The chemical problem at this site is to cover two kinds of surface at once. The target, a DUF4232 domain-containing protein from Streptomyces, presents strands bearing leucine, phenylalanine and histidine, bordered by loops rich in glycine and acidic residues. The binder, a nanobody, has to bury the nonpolar side chains without stranding polar groups away from water.

Target: MRFARLLTTAALSGAAVLATAAVPAQAAPQADRGPVRALCSTANADFTVRNVSRPINHQLITVTNTGSEPCNLLKAPLLGFDDDTYVGARAIEESAPQAVVTLKPGESGYAGLTLSAGDGSGENGRYVRTAHVFLDSGDGSEGGPDSVRLPKGTWIDDSAAVTYWQSNAADALVW

Starting nanobody: EVQLVESGGGVVQPGGSLRLSCVASRINYRLYAVAWYRQTPGNQRDWLATIIFAKYTTYADSVKGRFTVSRDNAKNTVYLQMNSLRPEDTALYYCRDLFYDYWGQGTLVTVSS

Predicted starting complex, target first:
Amino acid sequence: MRFARLLTTAALSGAAVLATAAVPAQAAPQADRGPVRALCSTANADFTVRNVSRPINHQLITVTNTGSEPCNLLKAPLLGFDDDTYVGARAIEESAPQAVVTLKPGESGYAGLTLSAGDGSGENGRYVRTAHVFLDSGDGSEGGPDSVRLPKGTWIDDSAAVTYWQSNAADALVW
Amino acid sequence: EVQLVESGGGVVQPGGSLRLSCVASRINYRLYAVAWYRQTPGNQRDWLATIIFAKYTTYADSVKGRFTVSRDNAKNTVYLQMNSLRPEDTALYYCRDLFYDYWGQGTLVTVSS
Repeated sequence: MRFARLLTTAALSGAAVLATAAVPAQAAPQADRGPVRALCSTANADFTVRNVSRPINHQLITVTNTGSEPCNLLKAPLLGFDDDTYVGARAIEESAPQAVVTLKPGESGYAGLTLSAGDGSGENGRYVRTAHVFLDSGDGSEGGPDSVRLPKGTWIDDSAAVTYWQSNAADALVW
Repeated sequence: EVQLVESGGGVVQPGGSLRLSCVASRINYRLYAVAWYRQTPGNQRDWLATIIFAKYTTYADSVKGRFTVSRDNAKNTVYLQMNSLRPEDTALYYCRDLFYDYWGQGTLVTVSS
């Protein structure tokens, strides 16, 4: 049969060998797989920070999805305080959650802020009134920050640390 | 209103280095968070590097290990150190303020033999 070459090249080399090149069937599936792949944005999020009675030297950062779609929280909040560009809170890498934290509309995520090390090793302590919060985008294309009022009398030093985002407050406060 | 001003662009041979600077047009406007971008004609702006506050830095894969973003708080200036420059790094380079989404007008970098 003189058509075997045409069918073999079309069936074997065109479709089978370069099936990876012909995977345009999933060219738009990232948009279709939808809302759990979208990142939370400060435009669609509210932040609060409150004191907690235990552990001492801790505050709880709460982020709430105010948008209409589910969104993912990456890593830890990126924090600055007042006008100080030198000091933020370092991320506690060991606090990384077992699964990606996804917020449905109206749901909240949590990060624990340790204001100073319990051993007194911190330096350059000061009172601060405002936290500036960026959400990690994974690619440095973060939108603008949101600024949130801190509890009165917040004292922070260079030993400050913050957890990764957690799906519940208890997990944020064990660090 | 604040505008960002880039400087330090120019012509350099392949393998050379340049340092770009980014400042605000108002002396009392603190640059807390800055991203660097570049653009070639007919293309979208490509993100390169971001510095947020003192030391949160991230880099695009295409420039990681060659470019370094840094800041000098005394001068309220953000820098992009570009090393091992290649012809494909030829572009108009922009800085962007992430707090209020201000942009500069760009500085041209040409890498040519």

Numbering runs sequentially along each chain, not by an antibody scheme. Every structure and every effect on binding here comes from computation, not experiment. Each step edits the incumbent, the best design so far.

## Step 1: three CDR2 positions

Q: With A to R at position 54, Y to R at 56 and T to S at 58, is the nanobody predicted to bind less well than the starting design?

A: Yes, far less well. Originally A54 rests on target Y86, Y56 lies against target L78 and hydrogen-bonds to the target backbone at A89, and T58 grazes target G140. The variant has no reliable pose. Two long, charged side chains may suit these packing sites poorly, but no edit is isolated.

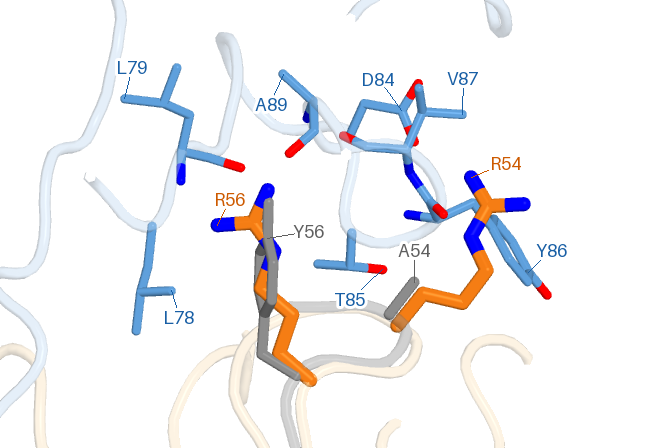
A to R at 54 and Y to R at 56, laid onto the earlier pose near target L78, Y86 and A89, with old side chains gray, new ones orange and target residues blue. These views use one predicted model apiece and draw its polar contacts as dashes; the text counts only contacts that most of the models share.

## Step 2: position 53

Q: Does F to L at position 53 impair predicted binding?

A: Yes, severely. In CDR2, F53 sits against target L79, G80, H132 and F134, and with leucine the binder cannot be placed with confidence. Leucine is also nonpolar, so the flat ring itself probably matters, perhaps because glycine leaves room to lie close to the strand.

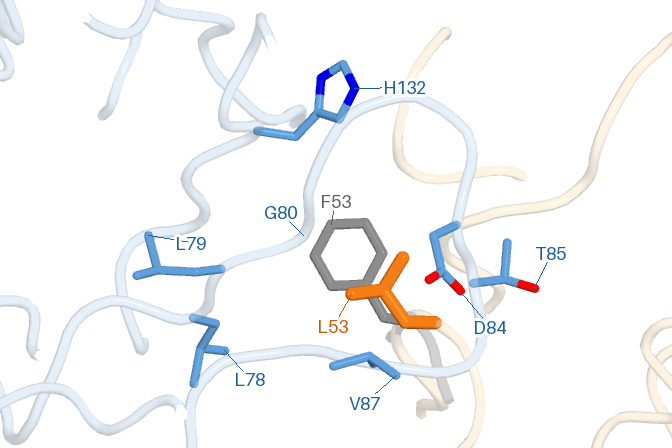
F to L at 53, laid onto the earlier pose near target L79, G80 and H132.

## Step 3: positions 52 and 54

Q: Where do I to M at position 52 and A to L at 54 leave predicted binding relative to the incumbent?

A: Far behind. I52 contacts target F134 and E142, and A54 meets target Y86. No dependable pose emerges afterward. Both edits keep nonpolar character while changing shape, which suggests that at least one position is particular about fit.

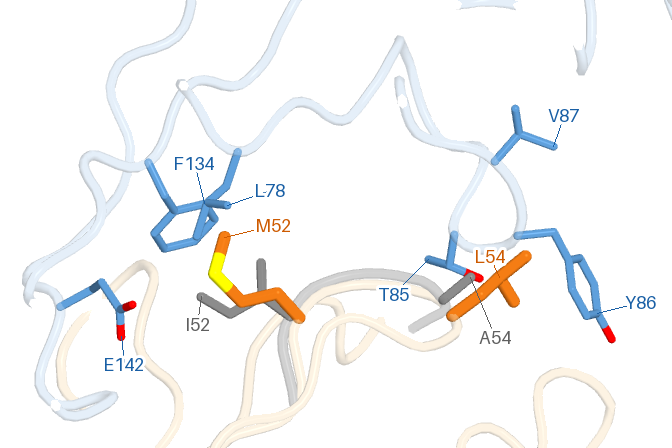
I to M at 52 and A to L at 54, laid onto the earlier pose near target Y86, F134 and E142.

## Step 4: two CDR3 positions

Q: Is it correct that L to V at position 98 with F to L at 99 outperforms the incumbent in predicted binding?

A: Incorrect; it underperforms. L98 makes a backbone hydrogen bond with target G144, while F99 nestles against target H132, F134 and P145. The new pose is uncertain. Both side chains shrink, and losing the ring is a plausible cost, though the edits are not separated here.

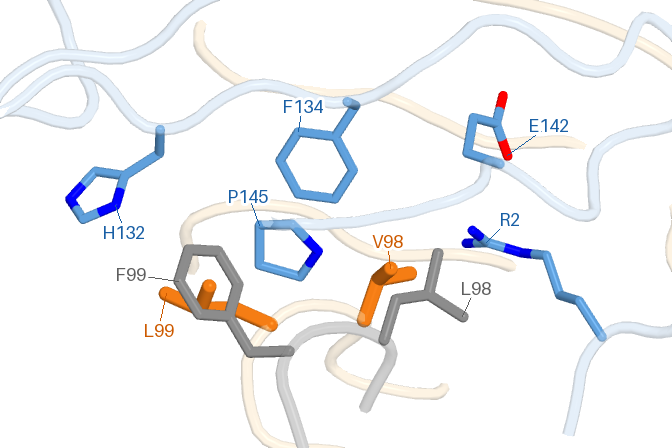
L to V at 98 and F to L at 99, near target H132, F134 and P145.

## Step 5: position 53

Q: Any predicted binding penalty from F to G at position 53?

A: Yes, a penalty. Glycine removes the ring that covers target L79, G80, H132 and F134, and no trustworthy pose remains. Again the ring appears to matter, but the contacts do not explain why glycine costs less than leucine.

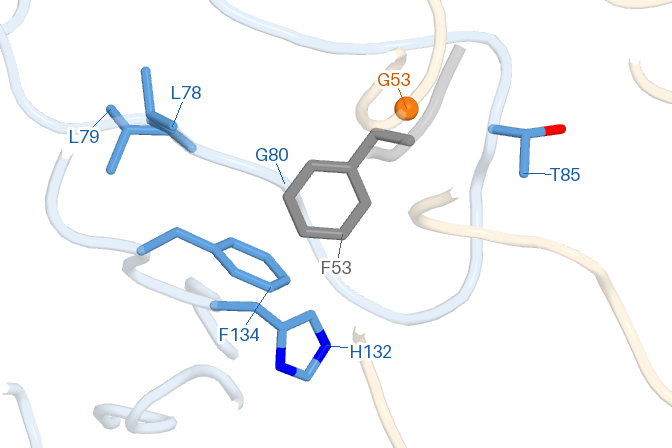
F to G at 53, near target L79, G80, H132 and F134.

## Step 6: position 98

Q: With L to N at position 98, is binding expected to be weaker than the incumbent's?

A: No, about the same, and the incumbent stays. The backbone bond to target G144 gives way to light contact with target G140, E142, G143 and G144. Binder Y56 gains a hydrogen bond to the target backbone at L79, while binder I52 loses target E142. Position 98 apparently accepts a small polar side chain.

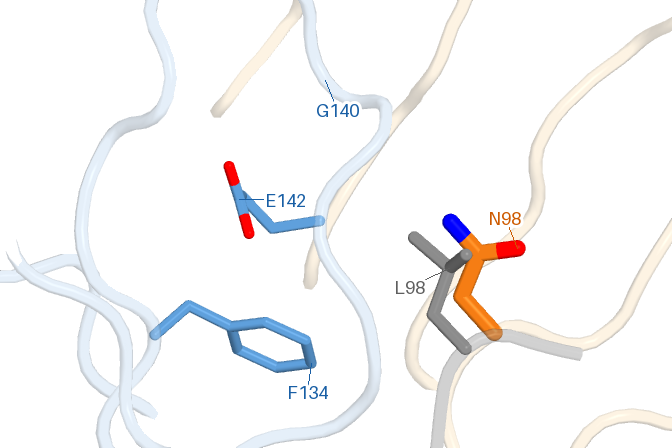
L to N at 98, near target F134, G140 and E142.

## Step 7: positions 30 and 55

Q: Do R to Y at position 30 and K to S at 55 impair predicted binding?

A: No, they improve it, and both are carried forward. In CDR1, R30 only brushes target D83 and T85, whereas Y30 settles against D83. Position 55, in CDR2, has no steady contact either way. Binder Y56 trades its bond to target A89 for packing and a hydrogen bond with target D136, and binder I52 loses target E142. The gain could come from either edit, perhaps through this rearrangement.

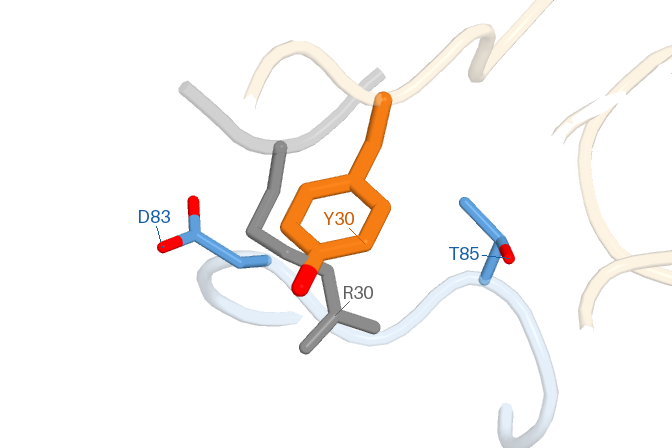
R to Y at 30, near target D83 and T85.

## Step 8: position 58

Q: Where does T to S at position 58 stand against the incumbent in predicted binding?

A: Ahead, so S58 is kept. In the incumbent, T58 hydrogen-bonds to the target backbone at G138, which S58 merely skims. Serine keeps the hydroxyl and drops a methyl group, possibly easing the fit beside this loop, but the contacts do not explain the gain.

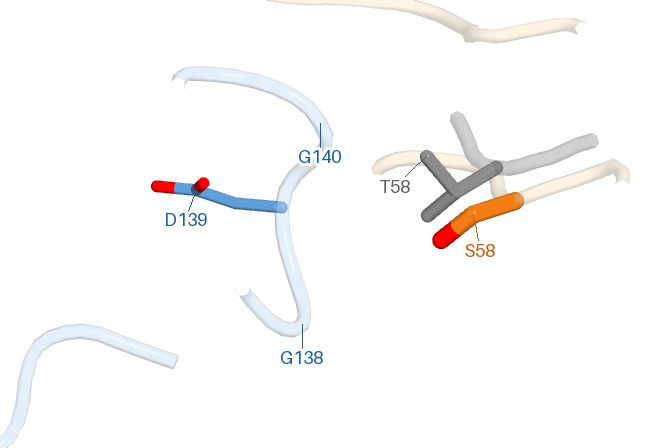
T to S at 58, near target G138, D139 and G140.

## Step 9: positions 50, 53 and 98

Q: Do T to G at position 50, F to Y at 53 and L to V at 98 outperform the incumbent in predicted binding?

A: No, they fall far short, with no credible pose. In the incumbent, T50 in CDR2 hydrogen-bonds to the target backbone at G140, F53 covers target L78, L79, G80 and F134, and L98 touches target F134. Glycine removes a bonding hydroxyl, tyrosine adds one at a nonpolar patch, and valine shortens the reach. Any could be responsible.

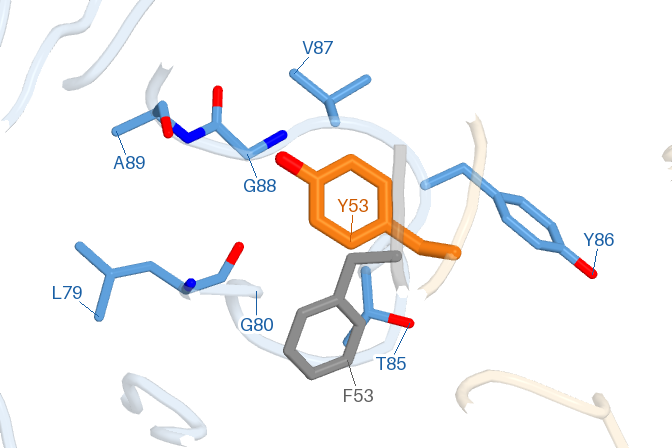
F to Y at 53, laid onto the earlier pose near target L79, G80 and Y86.

## Step 10: positions 56 and 98

Q: Any predicted penalty from Y to N at position 56 with L to Y at 98?

A: Yes, a large one. N56 still touches target L78 but loses tyrosine's packing and hydrogen bond with target D136. Y98 keeps target F134 and adds packing and a hydrogen bond to the target backbone at G140. Those additions may fail to repay the loss at 56, or the bulkier Y98 may itself be costly.

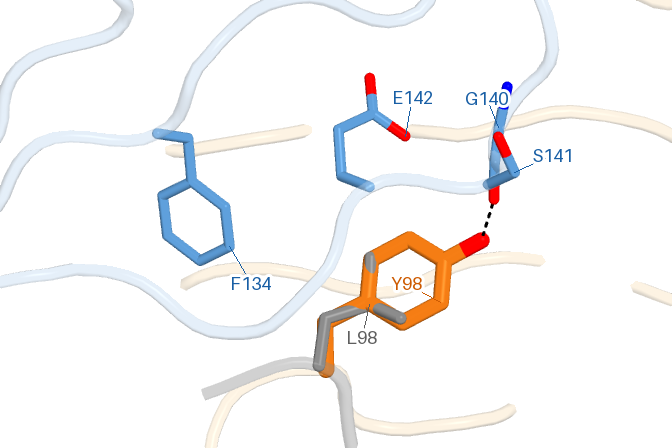
L to Y at 98, near target F134, G140 and E142.

## Step 11: positions 30, 54 and 55

Q: With Y to R at position 30, A to I at 54 and S to N at 55, is predicted binding weaker?

A: No, it is level, and none is kept. R30 presses on target Y86, which Y30 only grazes, while I54 touches it more lightly than A54 does. N55 gains faint contact with target G88 and R90. These small changes may offset one another.

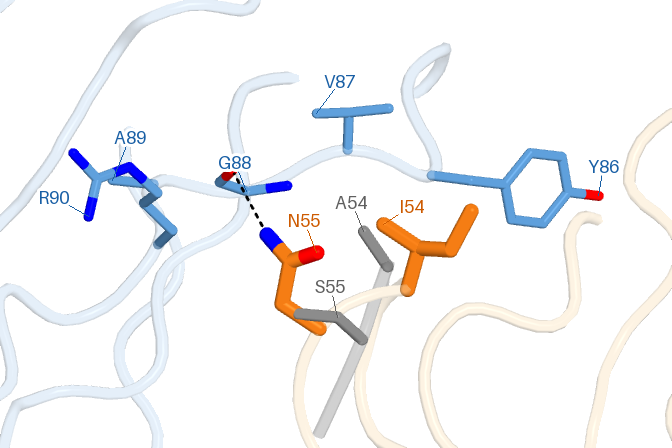
A to I at 54 and S to N at 55, near target Y86, G88 and R90.

## Step 12: positions 30 and 54

Q: Do Y to R at position 30 and A to I at 54 impair predicted binding?

A: No; it is left intact, and the incumbent stands. R30 brushes target D83, T85 and Y86, where Y30 brushes only Y86. I54 rests on target Y86 as alanine does, so there seems to be room for a larger side chain. Comparison with step 11 suggests that N55 adds little in this setting.

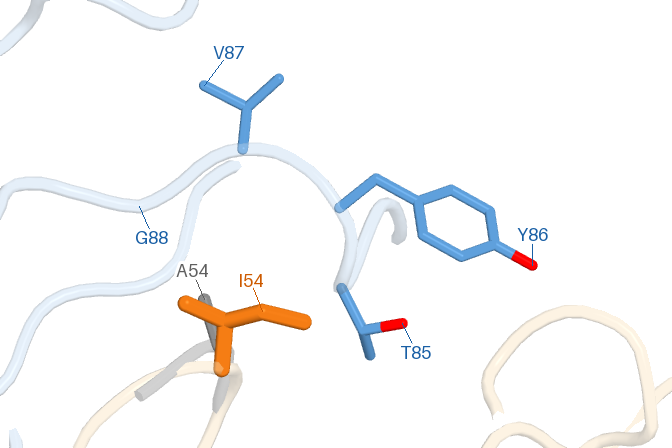
A to I at 54, near target T85, Y86 and V87.

## Step 13: positions 28 and 52

Q: Where do N to T at position 28 and I to T at 52 put predicted binding?

A: Far behind the incumbent, with no settled pose. N28, in CDR1, has no steady target contact, whereas I52 lies against target L78 and F134. A smaller, polar threonine between those nonpolar groups is the likelier cause, although an effect of 28 on the loop cannot be excluded.

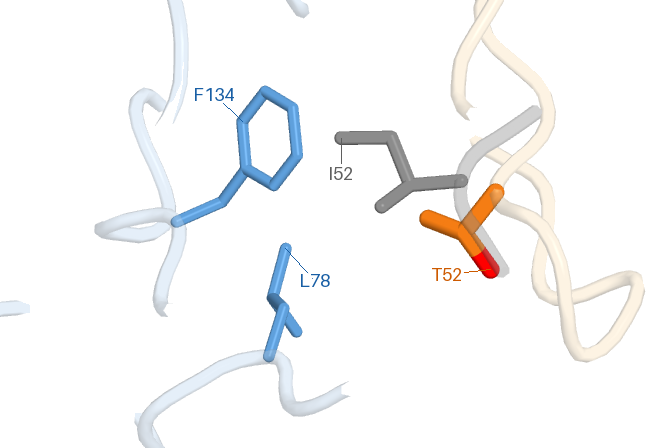
I to T at 52, laid onto the earlier pose near target L78 and F134.

## Step 14: positions 29, 30 and 55

Q: Is it correct that Y to S at position 29, Y to R at 30 and S to N at 55 outperform the incumbent in predicted binding?

A: Correct, and this becomes the incumbent. Position 29, in CDR1, has no steady contact before or after. R30 adds a light touch on target D83 to that on Y86, and N55 just reaches target R90. Such faint contacts do not explain the gain. S29 might alter the loop's shape, but it is not tested alone.

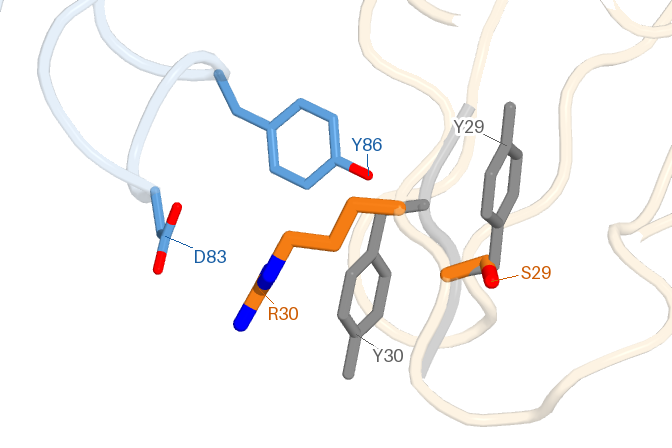
Y to S at 29 and Y to R at 30, near target D83 and Y86.

## Step 15: position 56

Q: Any predicted penalty from Y to R at position 56?

A: Yes, a heavy one. Y56 now packs against target L78, D136 and E142, and hydrogen-bonds to both acids and the target backbone at G138. R56 keeps L78 and forms a salt bridge with D136, but loses the other partners and brings its positive charge near target K75. Binder F53 also loses target H132. One salt bridge apparently cannot replace a ring and hydroxyl serving several neighbors.

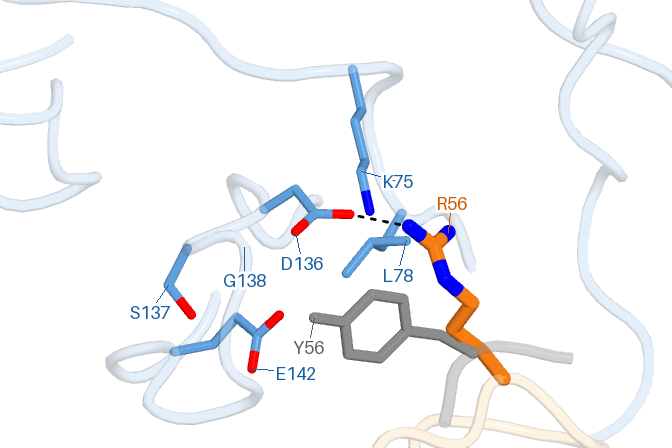
Y to R at 56, near target K75, L78, D136 and E142.

## Step 16: position 99

Q: With F to L at position 99, is the nanobody predicted to bind less well?

A: Yes, less well. L99 retains target H132 and P145 but no longer reaches target F134. Binder F53 loses target H132 and binder A54 loses target Y86. Binder Y32 gains Y86 and binder Y100 bonds to target D83, without making up the difference. Consistent with step 4, the ring seems to help complete the aromatic cluster.

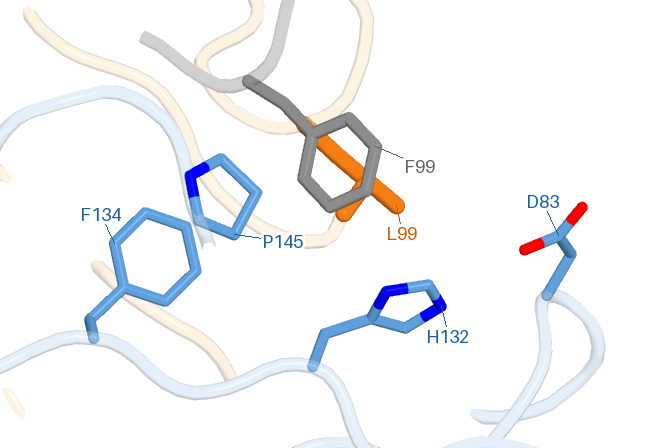
F to L at 99, near target H132, F134 and P145.

## Step 17: positions 52 and 58

Q: Do I to M at position 52 and S to Y at 58 impair predicted binding?

A: Yes, greatly. M52 keeps target L78 and F134 but loses E142. Y58 gives up serine's hydrogen bond to target E142 and leans on target L78. The pose shifts: binder F53 loses target L78 and T85, and binder A54 leaves target Y86, while new contacts form with target T85 and G140. Tyrosine's bulk may displace the binder, but methionine, also present in step 3, could contribute.

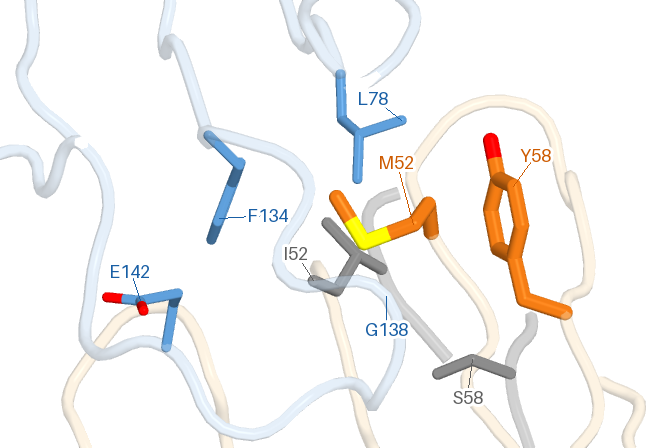
I to M at 52 and S to Y at 58, near target L78, F134 and E142.

## What this target wants

The best design comes from step 14. It differs from the start by Y to S at position 29, K to N at 55 and T to S at 58. Its predicted binding is far better, and confidence in the modelled interface is moderate.

Final nanobody: EVQLVESGGGVVQPGGSLRLSCVASRINSRLYAVAWYRQTPGNQRDWLATIIFANYTSYADSVKGRFTVSRDNAKNTVYLQMNSLRPEDTALYYCRDLFYDYWGQGTLVTVSS

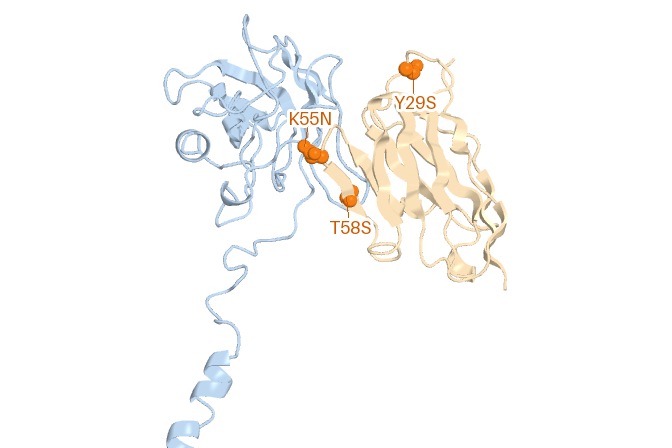
The final complex, with the target pale blue, the binder pale orange and side chains that differ from the start as orange spheres.

The predictions favor phenylalanines at binder positions 53 and 99, covering the strands around target H132 and F134, with isoleucine at 52 against target L78 and F134. Beside the acidic loop they favor neutral hydroxyls: tyrosine at 56, bonding to target D136, G138 and E142, and a small serine at 58, bonding to E142. Binder A54 and framework residues R71, N73 and N76 surround target Y86, while binder Y32, A33 and W47 add contacts that no edit tests.

Binder positions 30, 54, 55 and 98 tolerate some variety. The predictions argue against removing the rings at 53 and 99, or putting arginine at 56 simply because acids lie nearby. Less certainly, since these edits come with others, they also disfavor replacing I52, shortening 56 or enlarging 58.